A lone tryptophan stands among the strand residues of the site studied here, on a DUF6265 family protein from Phenylobacterium. The binder was a 94-residue minibinder with a long N-terminal loop and two contacting helices.

Target sequence: MLIAAIAAAALCASDADVAAFEWMSGTWIAERPGGAIVRETWTASNGRAMTGVGQTVREGRPAVTEFMTITAEPAGITFTAYPEGQEKTAFVLRPGGGEGAVFENLAHDFPQRVIYRPCGADLCARIEGRVNGEPKGEDWRFRRVGPPNGALPPQN

Starting binder: PRTFRDLDDDEDDPDLINDDTLVGNSPEEDIVEAAQSIMNDPIRILKKFVAKLHKAGIISDEEYKELMAFLDAIKAAFAAFYDAIRARIRAANQ

The predicted pose of the binder on its target:
Amino acid sequence: MLIAAIAAAALCASDADVAAFEWMSGTWIAERPGGAIVRETWTASNGRAMTGVGQTVREGRPAVTEFMTITAEPAGITFTAYPEGQEKTAFVLRPGGGEGAVFENLAHDFPQRVIYRPCGADLCARIEGRVNGEPKGEDWRFRRVGPPNGALPPQN
Amino acid sequence: PRTFRDLDDDEDDPDLINDDTLVGNSPEEDIVEAAQSIMNDPIRILKKFVAKLHKAGIISDEEYKELMAFLDAIKAAFAAFYDAIRARIRAANQ
């Protein structure tokens, strides 16, 4: 299983280890309880990086976008977020994540963890951590849109 | 997913809830994560205040940069302290 291979390789991160996240590639959509529609698109690994774009749209509010990467770095496999207008934030893959990938930055204000795991045919994502000591979390269940590694769906 | 909190008090995410099911840690590591989070919160609040002073024109661009760098240095020093503590906890738990 690709996820088990990721956990086993966490000790010696390399460009080849990024390919173990290929299961995340494609276009994914989630509907939030509060009415937002969230899309994430991840490119297939090019041997050094996967790149992603997240979009959140909620009626009556401006769209929110975020560029993301998964790369092999000296500290380990790293998820990096590039929020619009702010400095990038890096989260390093935590070893022993079982079926999923837990990316962690314990110094970050919130979240301290970004989590991706397969959940059946879907992609389950989560952010979690503490705000002023209090545990907080948010979960997404993304359904795949179109074929794996395929074209983005038509805009509505 | 969204990976940051805006300095402009964007705290009205209706889907972010209290949730005590964080990824499993030892009890000692949970204490350290809570302590670091508690220590970071006054720094975040001060950064929001500095940003408001800058937006209102009370402090200059240069003063803004200096105050933010100072707050970031404090946060980094605490992060290094907590990393050292975590390293000792992990070694003791092996």

All structures, and the direction of every shift in binding, came from computation and were not checked by experiment.

In the starting design, binder Pro1 lay against that tryptophan, Trp140, and the target's Val114, Tyr116, Ala125 and Ile127. Further along, the loop formed backbone hydrogen bonds with target Pro135 and Gly137, while the helices met the target around Leu106 to Asp109 and Arg130 to Gly133. Each step made one or more changes to the template, the best binder so far, and was compared with it.

The first step, F4N, replaced a loop phenylalanine that rested on the target's Pro83 and Gln86. It was predicted to boost binding. Asn4 stayed against Pro83 and formed hydrogen bonds to Gln86 and, through its backbone, to target Glu66. Binder Arg5 also gained a salt bridge to target Glu138, although Thr3 lost contact with the target's Phe79 and Phe91. A small amide probably suited these polar neighbours better than an aromatic ring. This variant became the template.

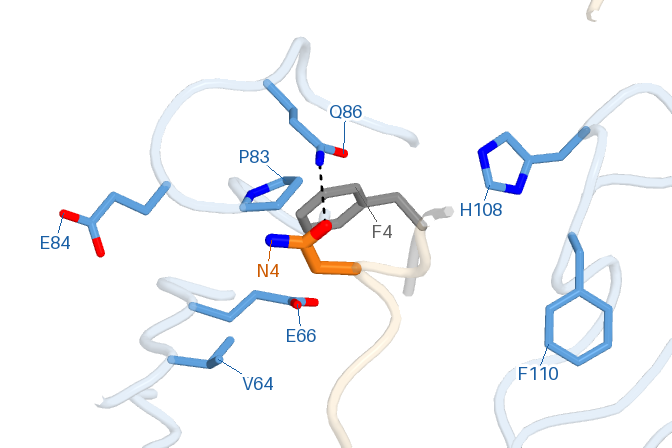
F4N near target Glu66, Pro83 and Gln86, with the old side chain in gray, the new one in orange and target residues in blue. Dashes in these pictures mark polar contacts in a single prediction; the text counts only contacts that most of the models share.

V23L enlarged a loop valine that touched target Val102, Arg113 and Glu128, with a backbone hydrogen bond to the last. Predicted binding was about the same, and valine was kept. Leucine preserved the hydrogen bond and traded packing on Glu128 for packing on target Arg94, apparently an even exchange.

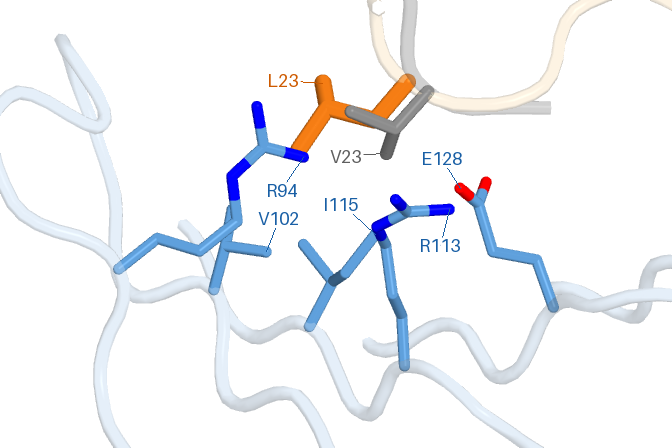
V23L with target Arg94, Val102, Arg113 and Glu128.

In helix 2, K75L changed the lysine that formed a salt bridge with target Asp109. The result was a large predicted loss, and the change was dropped. Leu75 found no lasting partner, and binder Asn40 lost its hydrogen bond to the backbone of target Ala107. Removing the countercharge to Asp109 may have loosened both helices from this target loop.

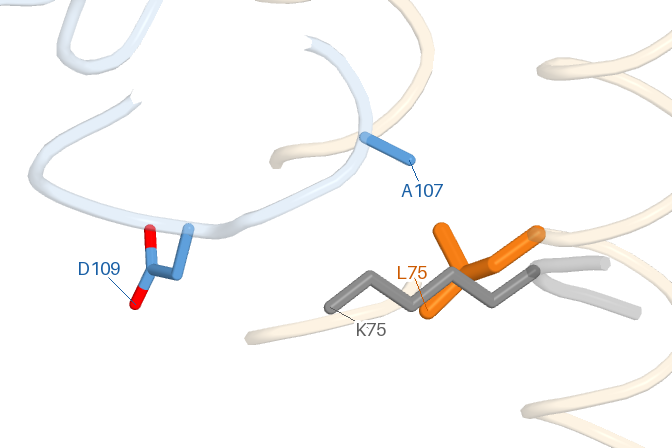
K75L beside target Ala107 and Asp109.

D15E lengthened a loop aspartate that paired with target Arg32 while lying against the like-charged Glu138. Predicted binding hardly moved, so the template stood. Glu15 formed its salt bridge with target Arg58 instead, touched Pro33 and Glu138, and hydrogen-bonded to the Gly34 backbone. With two arginines within reach, either acid could seemingly find a partner.

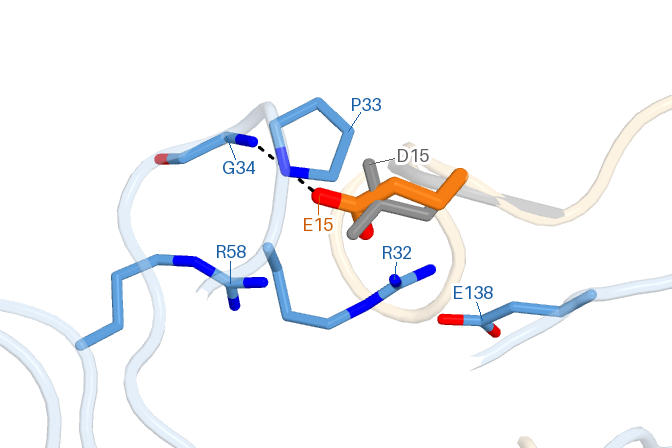
D15E among target Arg32, Pro33, Gly34, Arg58 and Glu138.

D15S+R86L altered the same aspartate together with a helix 2 arginine that lay on target Leu106. The variant was a much poorer predicted binder and was discarded. Ser15 hydrogen-bonded to target Glu138 but could not replace the salt bridge to Arg32, and Leu86 only grazed Leu106. The link from binder Asn40 to target Ala107 vanished again. Lost charge pairing and lost reach were both plausible causes, and this step could not separate them.

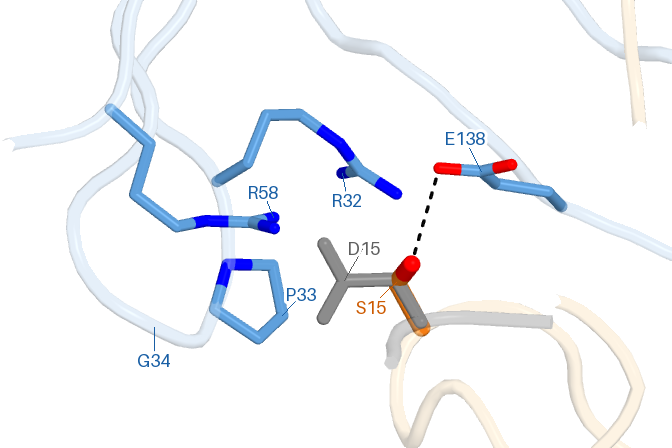
D15S with target Arg32, Arg58 and Glu138.

K75L+R86A changed the binder's partners for target Asp109 and Leu106 at once. Predicted binding was far weaker, and neither change was kept. Neither new side chain held a stable contact with the target. Since K75L alone had caused a large predicted loss, the cost of R86A remained unknown.

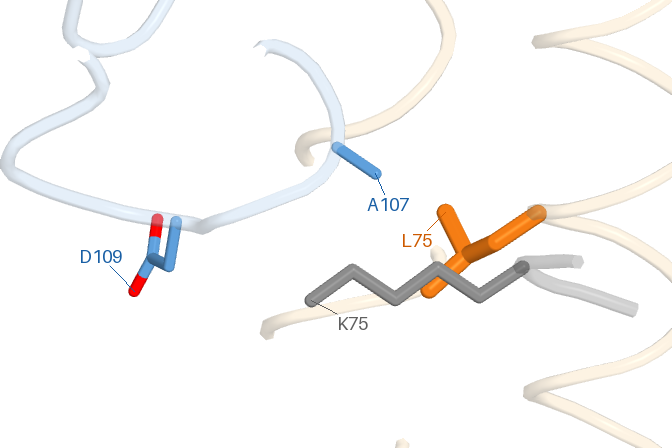
K75L, from the double variant, near target Ala107 and Asp109.

E11D shortened a loop glutamate that formed a salt bridge with target Arg61. There was no clear predicted gain or loss, and glutamate stayed. Asp11 lacked the salt bridge but hydrogen-bonded through its backbone to target Arg58 and Arg61, which may have compensated.

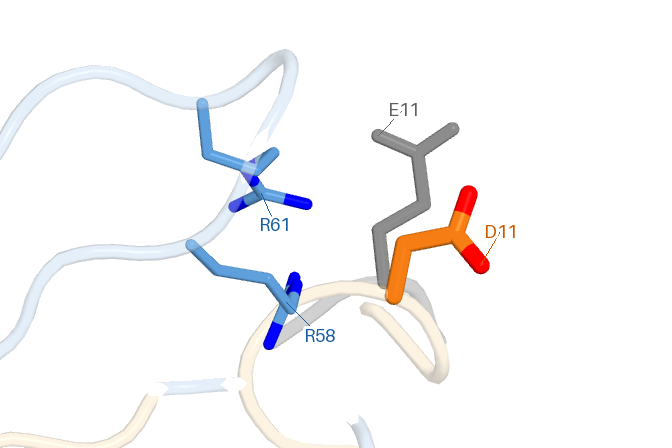
E11D with target Arg58 and Arg61.

R44P put proline in helix 1, in place of an arginine that lay against target Asp109. This was predicted to diminish binding greatly and was rejected. The complex could not be modelled reliably, so no new contacts could be assigned. Proline removed a positive charge near Asp109 and, lacking a backbone NH, may also have distorted the helix.

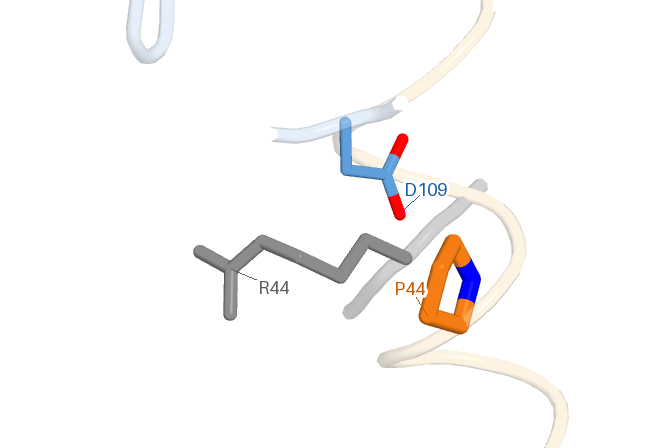
R44P near target Asp109, with the variant overlaid on the earlier design's pose.

T3V+I17V made two changes in the loop. Thr3 had hydrogen-bonded to target Glu66 through both side chain and backbone and touched Ala81 and Pro111, while Ile17 had shared a backbone hydrogen bond with target Gly137. Predicted binding was essentially unchanged, and the pair was not adopted. The valines kept the backbone bonds and the packing, so the threonine hydroxyl appeared dispensable, at least in this combination.

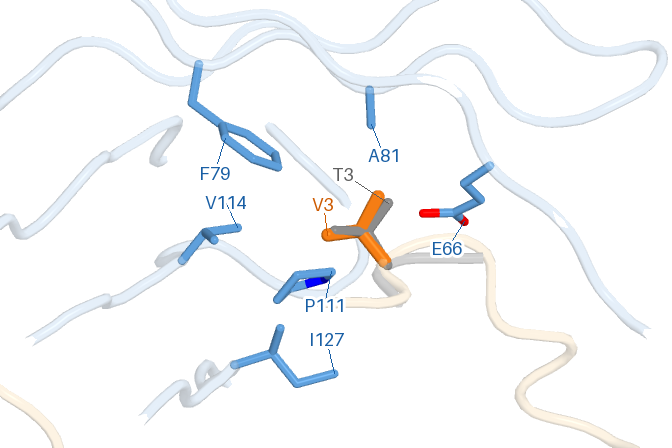
T3V with target Glu66, Ala81 and Pro111.

R44L+A79L changed the arginine beside target Asp109 and a helix 2 alanine that only brushed target Ala107. A large predicted loss followed, leaving the template in place. Leu44 still touched Asp109 and Leu79 settled against Ala107, but binder Asn40 no longer hydrogen-bonded to Ala107. The missing charge, crowding by Leu79, or both could have been responsible.

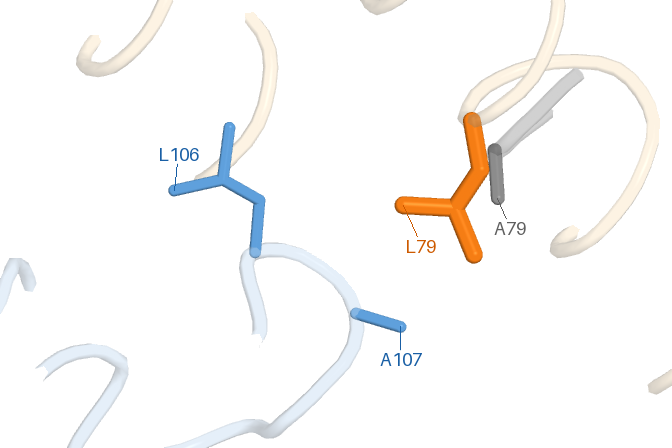
A79L beside target Leu106 and Ala107.

R44M altered that same neighbour of target Asp109 on its own. This variant was a far poorer predicted binder and was set aside. Met44 made only marginal contact with Asp109, and binder Val23 lost its packing on target Arg113 and Glu128. Methionine is long and favours helices, so the likeliest common cause across the Arg44 variants was the loss of a charged, polar group beside the aspartate.

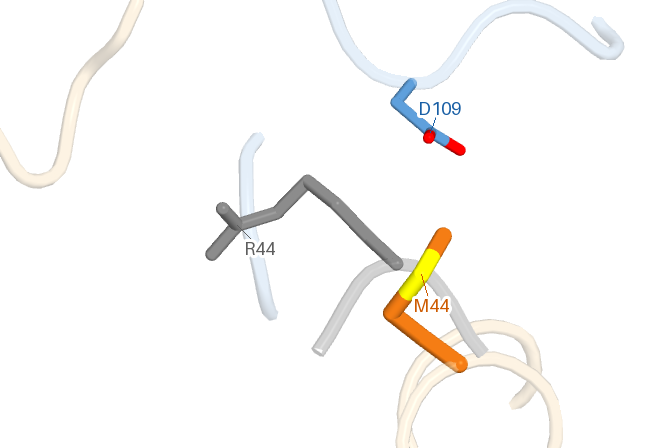
R44M next to target Asp109.

D20N+K75P combined changes to a loop aspartate at the fringe of target Pro135 and to the lysine paired with target Asp109. Predicted binding was weaker, and the template was retained. Asn20 remained peripheral, while Pro75 touched target Ala107 with no charge to offer Asp109. The missing salt bridge fitted the earlier Lys75 results, although the contacts did not explain why this loss was milder.

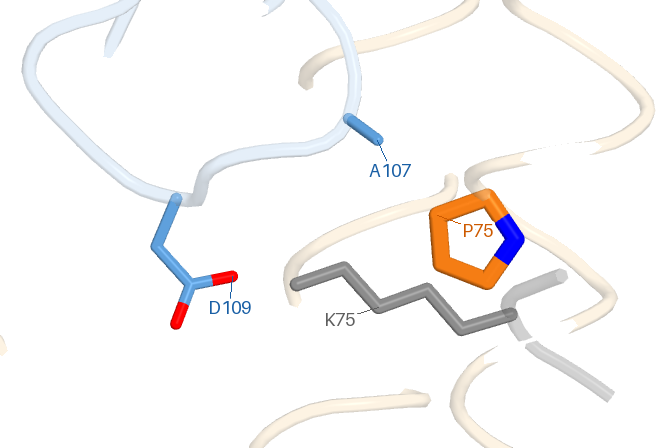
K75P with target Ala107 and Asp109.

L16M+D41R replaced a loop leucine lying on target Phe110, Lys136 and Gly137 and a helix 1 aspartate touching target Asn132. The pair was predicted to diminish binding and was not carried forward. Met16 lost the Gly137 contact, while Arg41 still touched Asn132. Binder Arg44 gained a salt bridge to target Asp109, which was evidently not enough. Either change could have caused the loss.

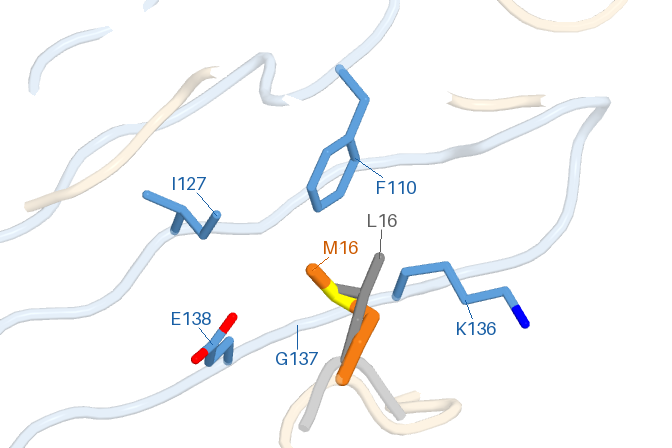
L16M against target Phe110, Lys136 and Gly137.

R5K+D20T changed a loop arginine that touched target Phe110 and paired with Glu138, along with the aspartate at the edge of target Pro135. The variant was a better predicted binder and became the template. Lys5 kept both interactions and also reached target Ile127. Thr20 hydrogen-bonded to target Arg126 and lay against Lys136, and the backbone of binder Thr21 also bonded to Arg126, while binder Asp19 gave up its contacts with those two residues. A snugger fit at position 5 or the rearranged loop could have explained the gain, but neither change was tested alone.

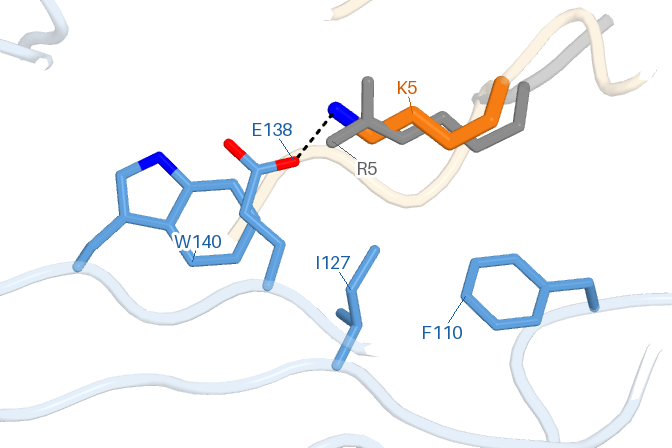
R5K with target Phe110, Ile127 and Glu138.

D41T placed threonine at the helix 1 aspartate that touched target Asn132. It gave a predicted loss, and aspartate was kept. Thr41 added a hydrogen bond to Asn132, yet binder Thr20 and Thr21 lost their bonds to target Arg126, which paired with Asp19 again. The contacts did not show how this distant shift arose. Both replacements of Asp41 removed a negative charge, which may have mattered.

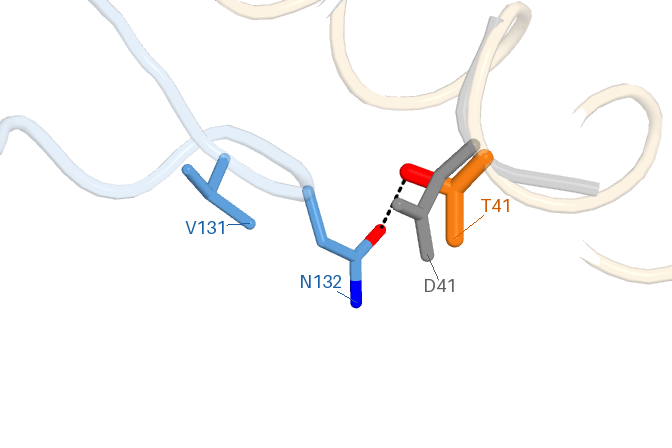
D41T beside target Val131 and Asn132.

The best design overall was therefore F4N+R5K+D20T, a better predicted binder than the start, with a confidently modelled interface.

Final binder: PRTNKDLDDDEDDPDLINDTTLVGNSPEEDIVEAAQSIMNDPIRILKKFVAKLHKAGIISDEEYKELMAFLDAIKAAFAAFYDAIRARIRAANQ

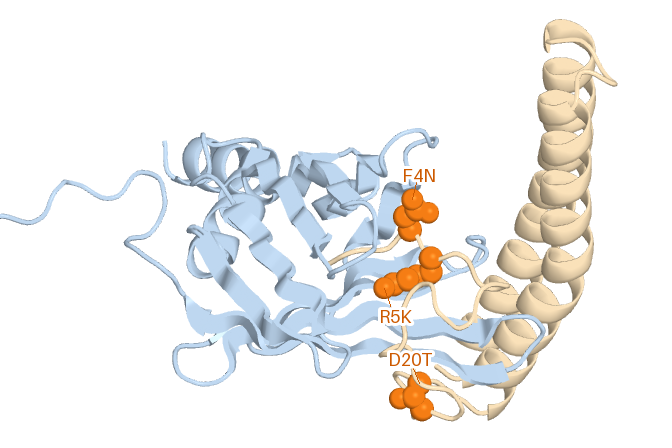
The final complex, with the target in pale blue, the binder in pale orange and side chains that differ from the start as orange spheres.

For this target, the predictions favoured a binder loop held by backbone hydrogen bonds to target Glu66, Arg126, Glu128, Pro135 and Gly137. Binder Pro1 against target Trp140 and the polar contacts of helix 1 residues Glu33, Ser37 and Asn40 were also part of the interface, although they were never varied. They favoured a small amide over an aromatic ring at binder position 4, and lysine at 5 together with threonine at 20. Either acid served at 11 and 15, and conservative changes were tolerated at 3, 17 and 23.

The clearest preference was for positive side chains, binder Arg44 and Lys75, beside target Asp109. Nonpolar residues and proline at those positions were the changes to avoid, as every variant carrying one was a poorer predicted binder. The predictions also favoured keeping binder Asp41 and, less certainly because they were changed only in pairs, Leu16, Ala79 and Arg86.